Q: The target is the hydrogenase maturation nickel metallochaperone HypA from a Chloroflexota bacterium, and the binder is a nanobody. Both are numbered sequentially, without an antibody numbering scheme.

Target: MHEMRTAQRLVDEAVELMAEERAECVTDIEVVLDSAARLTADSVRQQFEVAAHGTPAEGAALHVRLAPGRYWCVDCTFEFSSLAPCGGACPRCGRRVLSLDGEAAAHVVAIGVAAP

Starting binder: EVQLVESGGGLVQAGGFLRLSCELRGSHFIFLYMAWFRQAPGKEREFVAGMRRGTAYAEFVKGRFTISRDNAKSTVYLQMSSLKPEDTAIYFCARLYYALSSDYLEYVDYWGRGTQVTVSS

In silico complex, binder last:
């Protein structure tokens, strides 16, 4: 399931960052969601609650923002951003493009943490 | 609201050094992707240094500038040494929403107001 795998990765990233800062819990996570993803902020939040249970990120507020996805046109050999669903087509040649975000439709850009 | 506030700019002689600071205000968040850019009069804004898990530098500053941060103070620093007149510019702190790439400008979602650095010969 795309939502659960995404949510698990967000938990893992947040907990790793928390540990690097030597904190003990995550209070907030700011997430950028690729606008081309077939996921909604609500579906990601719902699955995040499940994935975060029993972890230091349990109960963290998830702040989701939409952003253009990142893409590569093999034929034109350049990188671009797009709001089009599923990456769209290359704006120069109209051919299919590769997503530079890979399997990750969402990623952590900031966290809030608390000391013990 | 979230603000990035630069300070530490000023006038310095060639060969000198400065430390720029970028304070995050209006948030207790730890930003993952931070960078410094600069813009000289009549030129486009260009990447100087960035950080995430590692650091990256523009070739024209490699070995002279160091980016670092202190999350307890919500501050990112740019330590500049061996300054040259061509380093004269307004320096901007930025938060990015993607990892490092060849065109950082497309991925900035917060800009600071900038701090002027002037290097005299």

How does this design sit?

A: All structures and binding effects here are computed predictions, not measurements. The binder's CDR1 loop lies along a target strand, with Ile30 and Leu32 making backbone hydrogen bonds to target Ile111 and Val109. In CDR2, Arg53 forms salt bridges with Glu16 and Glu20 on a target helix. In CDR3, Arg95 pairs with target Glu30 and Asp109 with target Arg65, while Tyr97, Tyr98 and Tyr107 cover the target around Val32, Ala67 and Arg70. This design is the initial baseline.

Q: What happens with F31L, Y97F and Y98S?

A: The candidate is predicted to diminish binding and has no reliable pose. In the baseline, binder Phe31 rests on target Ala110 and Tyr98 on target Arg70 and His107. Losing those rings may cost packing, but the three mutations cannot be separated.

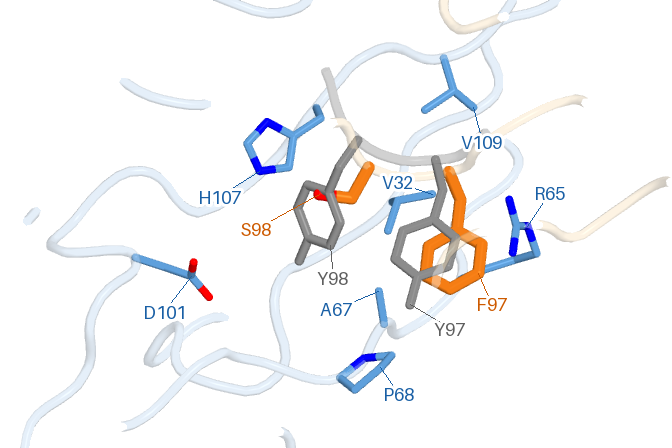
Y97F and Y98S near target Val32, Ala67 and His107, with old side chains gray, new ones orange and target residues blue. The close-ups each come from a single predicted structure, whose polar contacts are dashed; the text follows the consensus of the predictions, so the two can differ.

Q: And L32I alone?

A: Predicted binding is essentially unchanged, so the baseline stays. Isoleucine keeps the backbone bond to target Val109 and the contact with Leu17, and also touches Val108 and Ala110. These similar hydrophobic side chains appear interchangeable here.

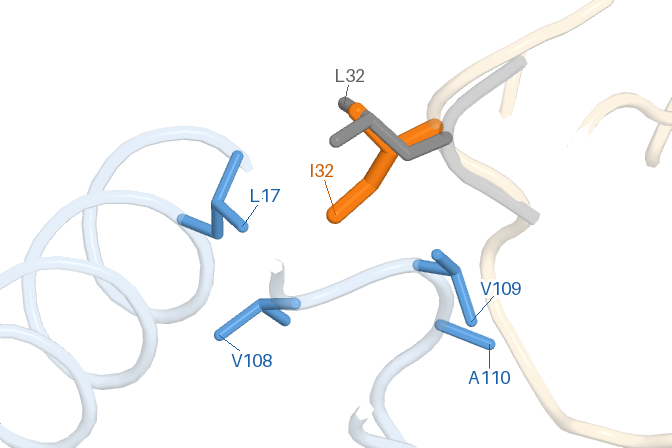
L32I beside target Leu17, Val108, Val109 and Ala110.

Q: What about F29I, R53K and Y98E?

A: They are predicted to diminish binding. No dependable pose emerges, so it is unclear what becomes of binder Phe29's broad contact around target Ala110 and Ile111, Arg53's salt bridges or Tyr98's packing.

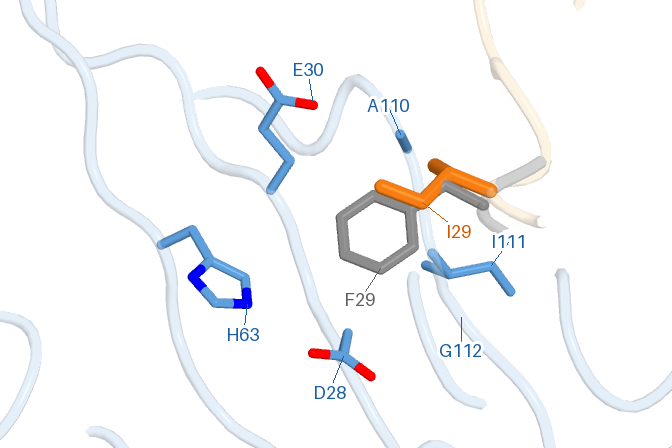
F29I among target Asp28, Glu30, Ala110 and Ile111.

Q: How do L32R, L100S and D103N fare?

A: This candidate is predicted to boost binding and becomes the baseline. Binder Arg32 keeps leucine's contacts, while its charged tip can reach further: it adds a salt bridge to target Glu13 and a hydrogen bond to the backbone of Val108. In CDR3, Ser100 has no lasting contact and Asn103 only grazes target Glu79. Arginine is a plausible contributor, though it is not isolated.

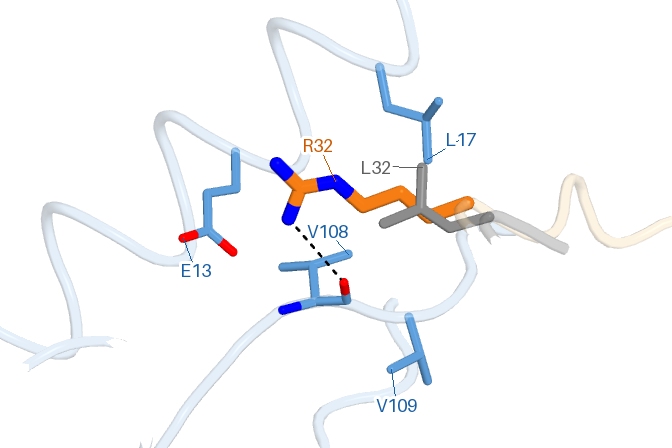
L32R with target Glu13, Leu17, Val108 and Val109.

Q: What does F29L do on that baseline?

A: It is predicted to boost binding and is carried forward. Leucine still sits against target Asp28, Ala110 and Ile111 but leaves Gly112. Binder Tyr98 picks up target His107, while Ile30 loses some packing. These shifts do not clearly explain the gain.

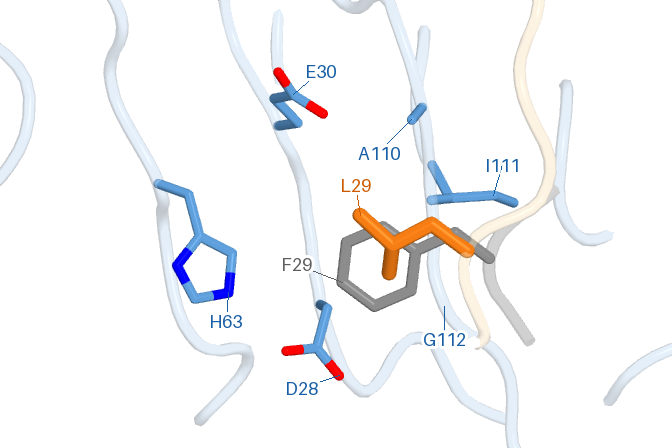
F29L near target Asp28, Ala110, Ile111 and Gly112.

Q: What if R32A, R53K and D109K are combined?

A: They are predicted to diminish binding sharply. Binder Ala32 is too short for target Glu13 or Leu17, though Lys53 still pairs with Glu16. Binder Lys109 trades the salt bridge with target Arg65 for one with Glu30, which binder Arg95 loses. The disrupted charge pairs probably contribute.

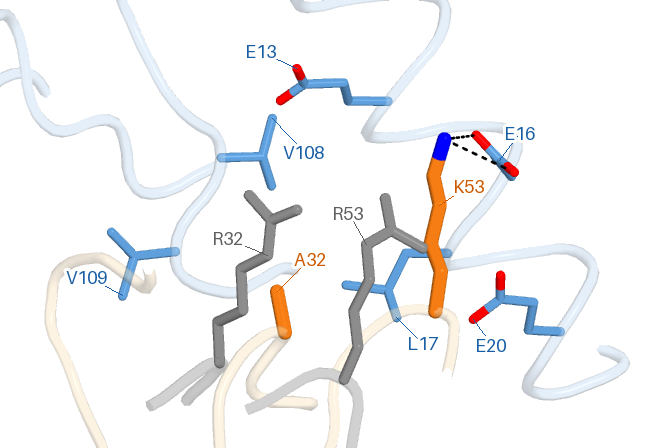
R32A and R53K near target Glu13, Glu16 and Leu17.

Q: And L29K, R32F and Y107D?

A: The set is predicted to diminish binding. Binder Lys29 gains a salt bridge to target Glu30, but Phe32 offers hydrophobic packing without the Glu13 pairing. Binder Asp107 loses tyrosine's hold on target Arg70 and Glu79. One new charge pair seemingly cannot offset this.

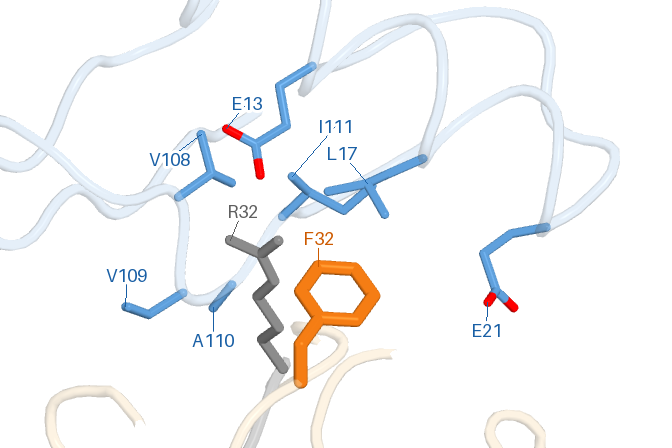
R32F near target Glu13, Leu17, Val109 and Ile111.

Q: What comes of I30M, R32S and Y33N?

A: They are predicted to diminish binding greatly. Binder Met30 keeps its backbone bond and adds target Val113, and position 33 stays marginal. Binder Ser32 bonds to the target strand's backbone but reaches neither Glu13 nor Leu17, a likely source of the loss.

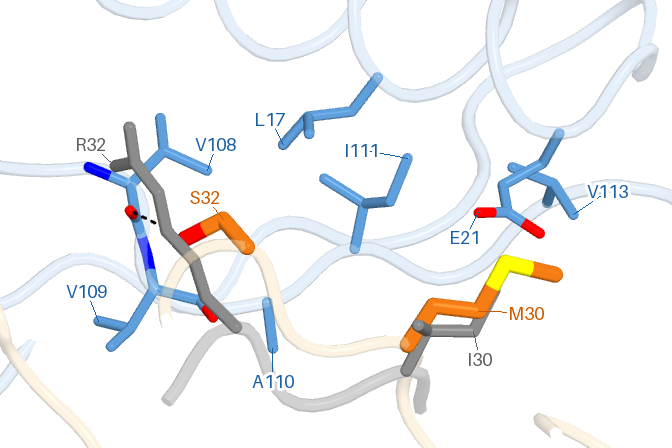
R32S and I30M near target Leu17, Glu21, Val109 and Val113.

Q: What about R53K by itself?

A: It is predicted to leave binding about level, and the baseline stands. Lysine gives up the salt bridge to target Glu16 and merely brushes Glu20, suggesting that this bridge contributes little.

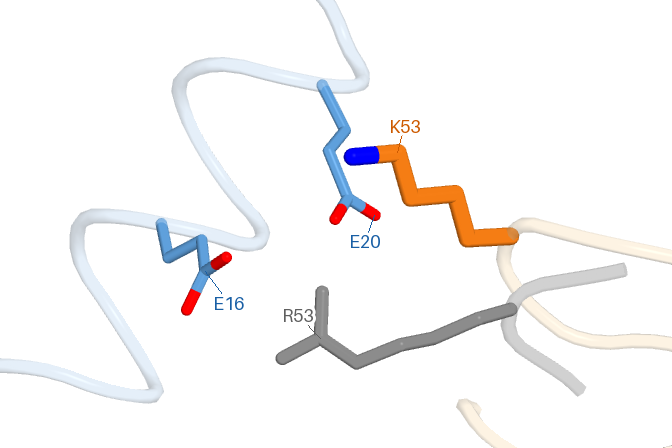
R53K near target Glu16 and Glu20.

Q: How about F31V, N103R and Y107R?

A: This combination is predicted to diminish binding. Binder Val31 scarcely meets target Ala110, and Arg103 loses asparagine's hydrogen bond to the backbone of target Glu79. Binder Arg107 also leaves Glu79, pairing with target Asp34 and Asp101 but lying beside the positive Arg70. Repulsion and the lost bonds may outweigh those new bridges.

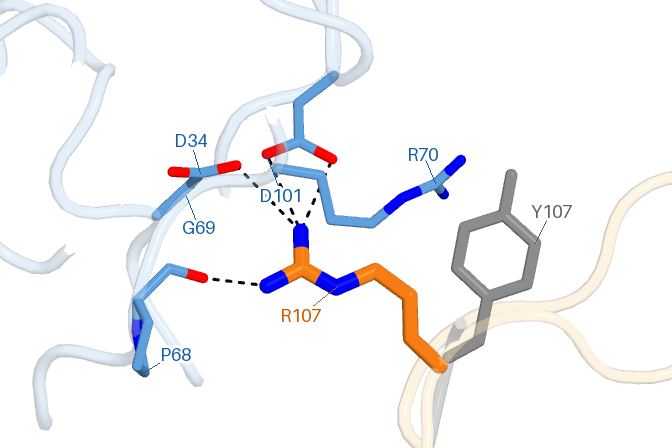
Y107R near target Asp34, Arg70 and Asp101, with the old binder overlaid on the new pose.

Q: What is the effect of H28D, F31P and E106A?

A: They are predicted to boost binding, and all three join the baseline. Binder position 28 stays out of steady contact, Pro31 only skims the target strand, and Ala106 bonds to target Ser81 through its backbone. Binder Tyr97 gains a hydrogen bond to the backbone of target Pro68, and Tyr107 now touches Ser81. Removing a negative charge near target Glu79 might help, as might proline stiffening CDR1, but neither is isolated.

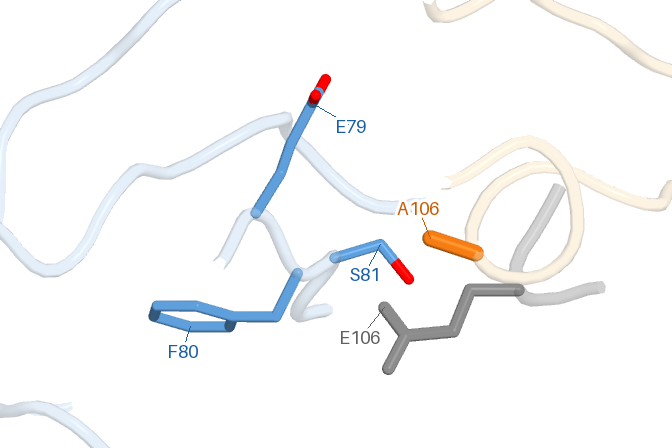
E106A beside target Glu79, Phe80 and Ser81.

Q: And P31W, Y98S and D109T?

A: These are predicted to diminish binding severely. Binder Trp31 adds packing on target Glu30, Val109 and Ala110. However, Ser98 loses tyrosine's hydrogen bond and packing with target Arg70, and the uncharged Thr109 drops the Arg65 salt bridge. Extra bulk in CDR1 apparently cannot replace them.

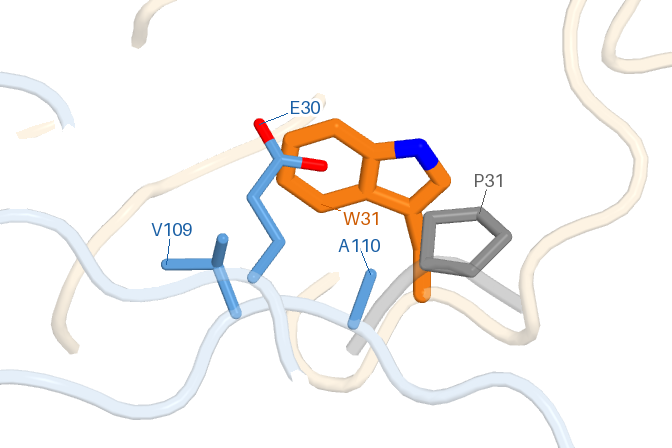
P31W against target Glu30, Val109 and Ala110.

Q: What happens with R32H, D109S and Y110N?

A: The candidate is predicted to diminish binding by a wide margin. Binder His32 keeps most of arginine's contacts, but its salt bridge to target Glu13 becomes a hydrogen bond. Binder Ser109 loses the bridge to target Arg65, while position 110 stays peripheral. Giving up both charge pairs is a plausible cause.

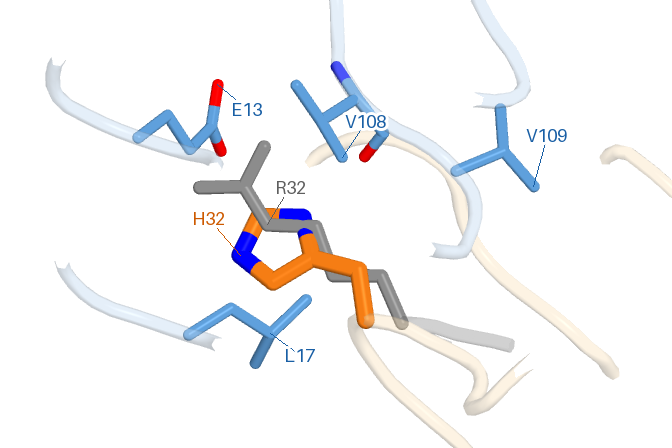
R32H with target Glu13, Leu17, Val108 and Val109.

Q: What about R32L, R53K and S102G?

A: They are predicted to diminish binding. Binder Leu32 still packs against target Leu17 and Val109 but cannot pair with Glu13, and Gly102 lacks the hydroxyl that bonded to target Glu79. Binder Lys53 keeps the bridge to target Glu16 and was tolerated alone earlier, so the other two mutations are likelier causes.

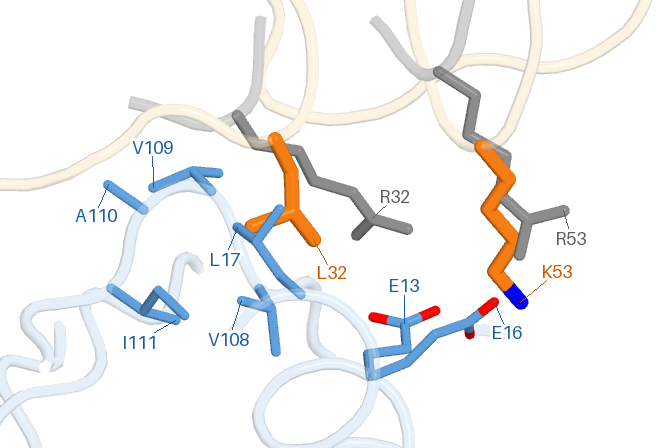
R32L and R53K near target Glu13, Glu16, Leu17 and Val109.

Q: How do L29R, I30M and R95A turn out?

A: They are predicted to diminish binding heavily, with no trustworthy pose. The mutations put a charge where binder Leu29 meets target Ala110 and Ile111, alter Ile30 beside target Glu21, and remove the salt-bridge partner of target Glu30. Which matters most is unknown.

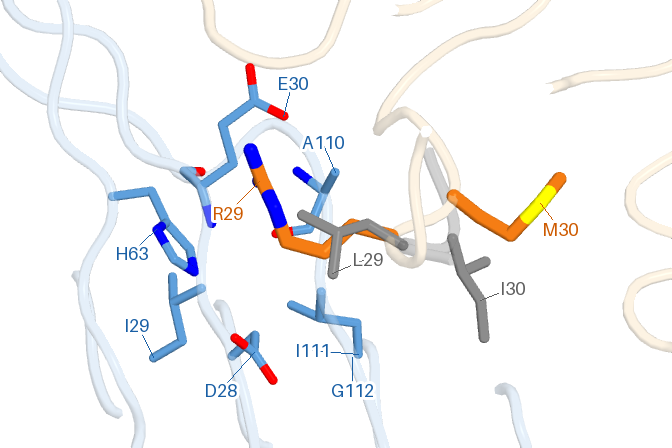
L29R and I30M near target Asp28, Ala110 and Ile111, with the variant overlaid on the earlier pose.

Q: And S100L alone?

A: Restoring leucine is predicted to diminish binding. In the current baseline, binder Ser100 hydrogen-bonds to target Glu79, whereas leucine makes no stable contact. Binder Tyr97 and Tyr98 also lose their hydrogen bonds to target Pro68 and Arg70, so serine may help seat the whole loop.

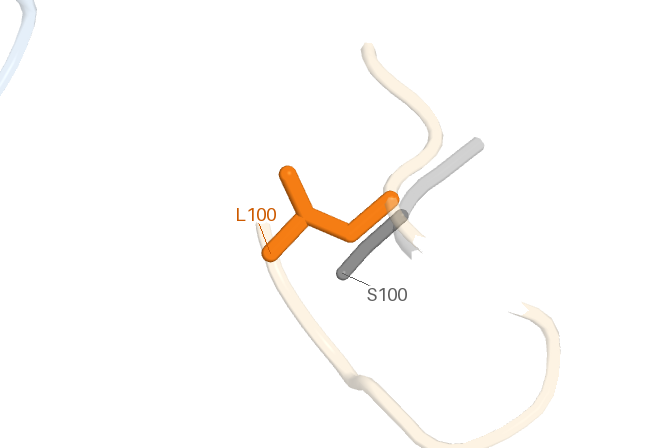
S100L with the old binder overlaid on the new pose and no target residue close enough to draw.

Q: What does R32Y do?

A: This single mutation is predicted to diminish binding strongly, and no credible pose remains. Tyrosine cannot form the salt bridge to target Glu13, but neither does leucine, which does give a pose. The rigid ring and its hydroxyl may also fit poorly beside target Leu17 and Val109.

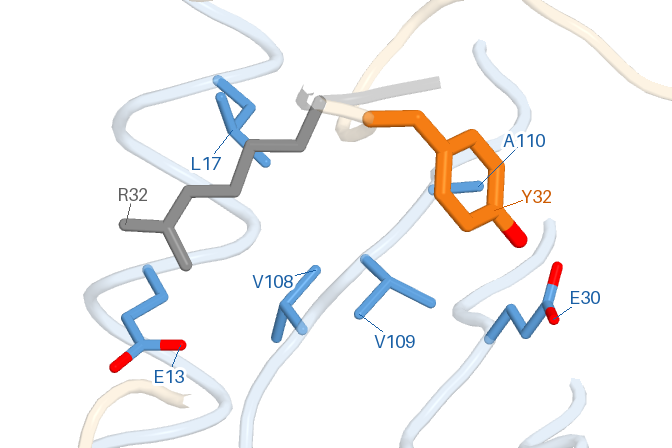
R32Y near target Glu13, Leu17 and Val109, with the variant overlaid on the earlier pose.

Q: Which design comes out best overall?

A: The one carrying H28D, F29L, F31P, L32R, L100S, D103N and E106A. It is predicted to bind far better than the start, although confidence in its modelled interface is only moderate.

Final binder: EVQLVESGGGLVQAGGFLRLSCELRGSDLIPRYMAWFRQAPGKEREFVAGMRRGTAYAEFVKGRFTISRDNAKSTVYLQMSSLKPEDTAIYFCARLYYASSSNYLAYVDYWGRGTQVTVSS

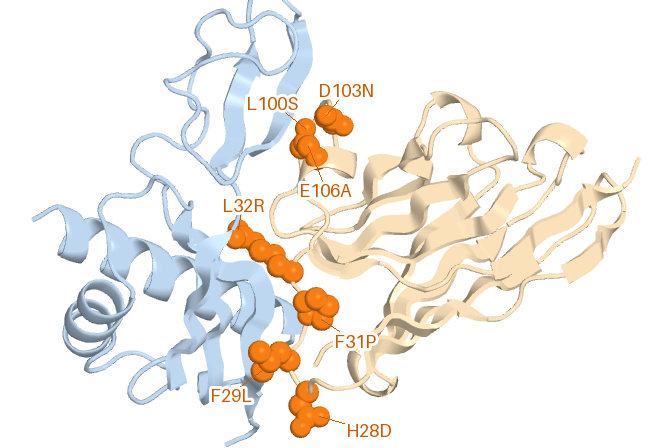
The whole final complex, with the target pale blue, the binder pale orange and side chains that differ from the start as orange spheres.

Q: What does this target want from a binder?

A: The predictions favor a CDR1 that pairs its backbone with target Val109 and Ile111. At binder position 32 they favor arginine, which packs against target Leu17 and reaches Glu13. Leucine is preferred to phenylalanine at binder position 29, while position 31 needs no ring and position 53 accepts arginine or lysine.

In CDR3, they favor small polar side chains facing target Glu79: Ser100 most clearly, along with Ser102 and Asn103. They also support keeping binder Tyr97, Tyr98 and Tyr107 around target Pro68 and Arg70, Arg95 opposite target Glu30, and Asp109 opposite target Arg65, although that evidence comes from combined mutations.

The clearest things to avoid are tyrosine at binder position 32 and leucine at 100. Candidates that shrink binder Arg32 or remove Asp109 also fare poorly, and new contacts elsewhere do not make up for it in these predictions.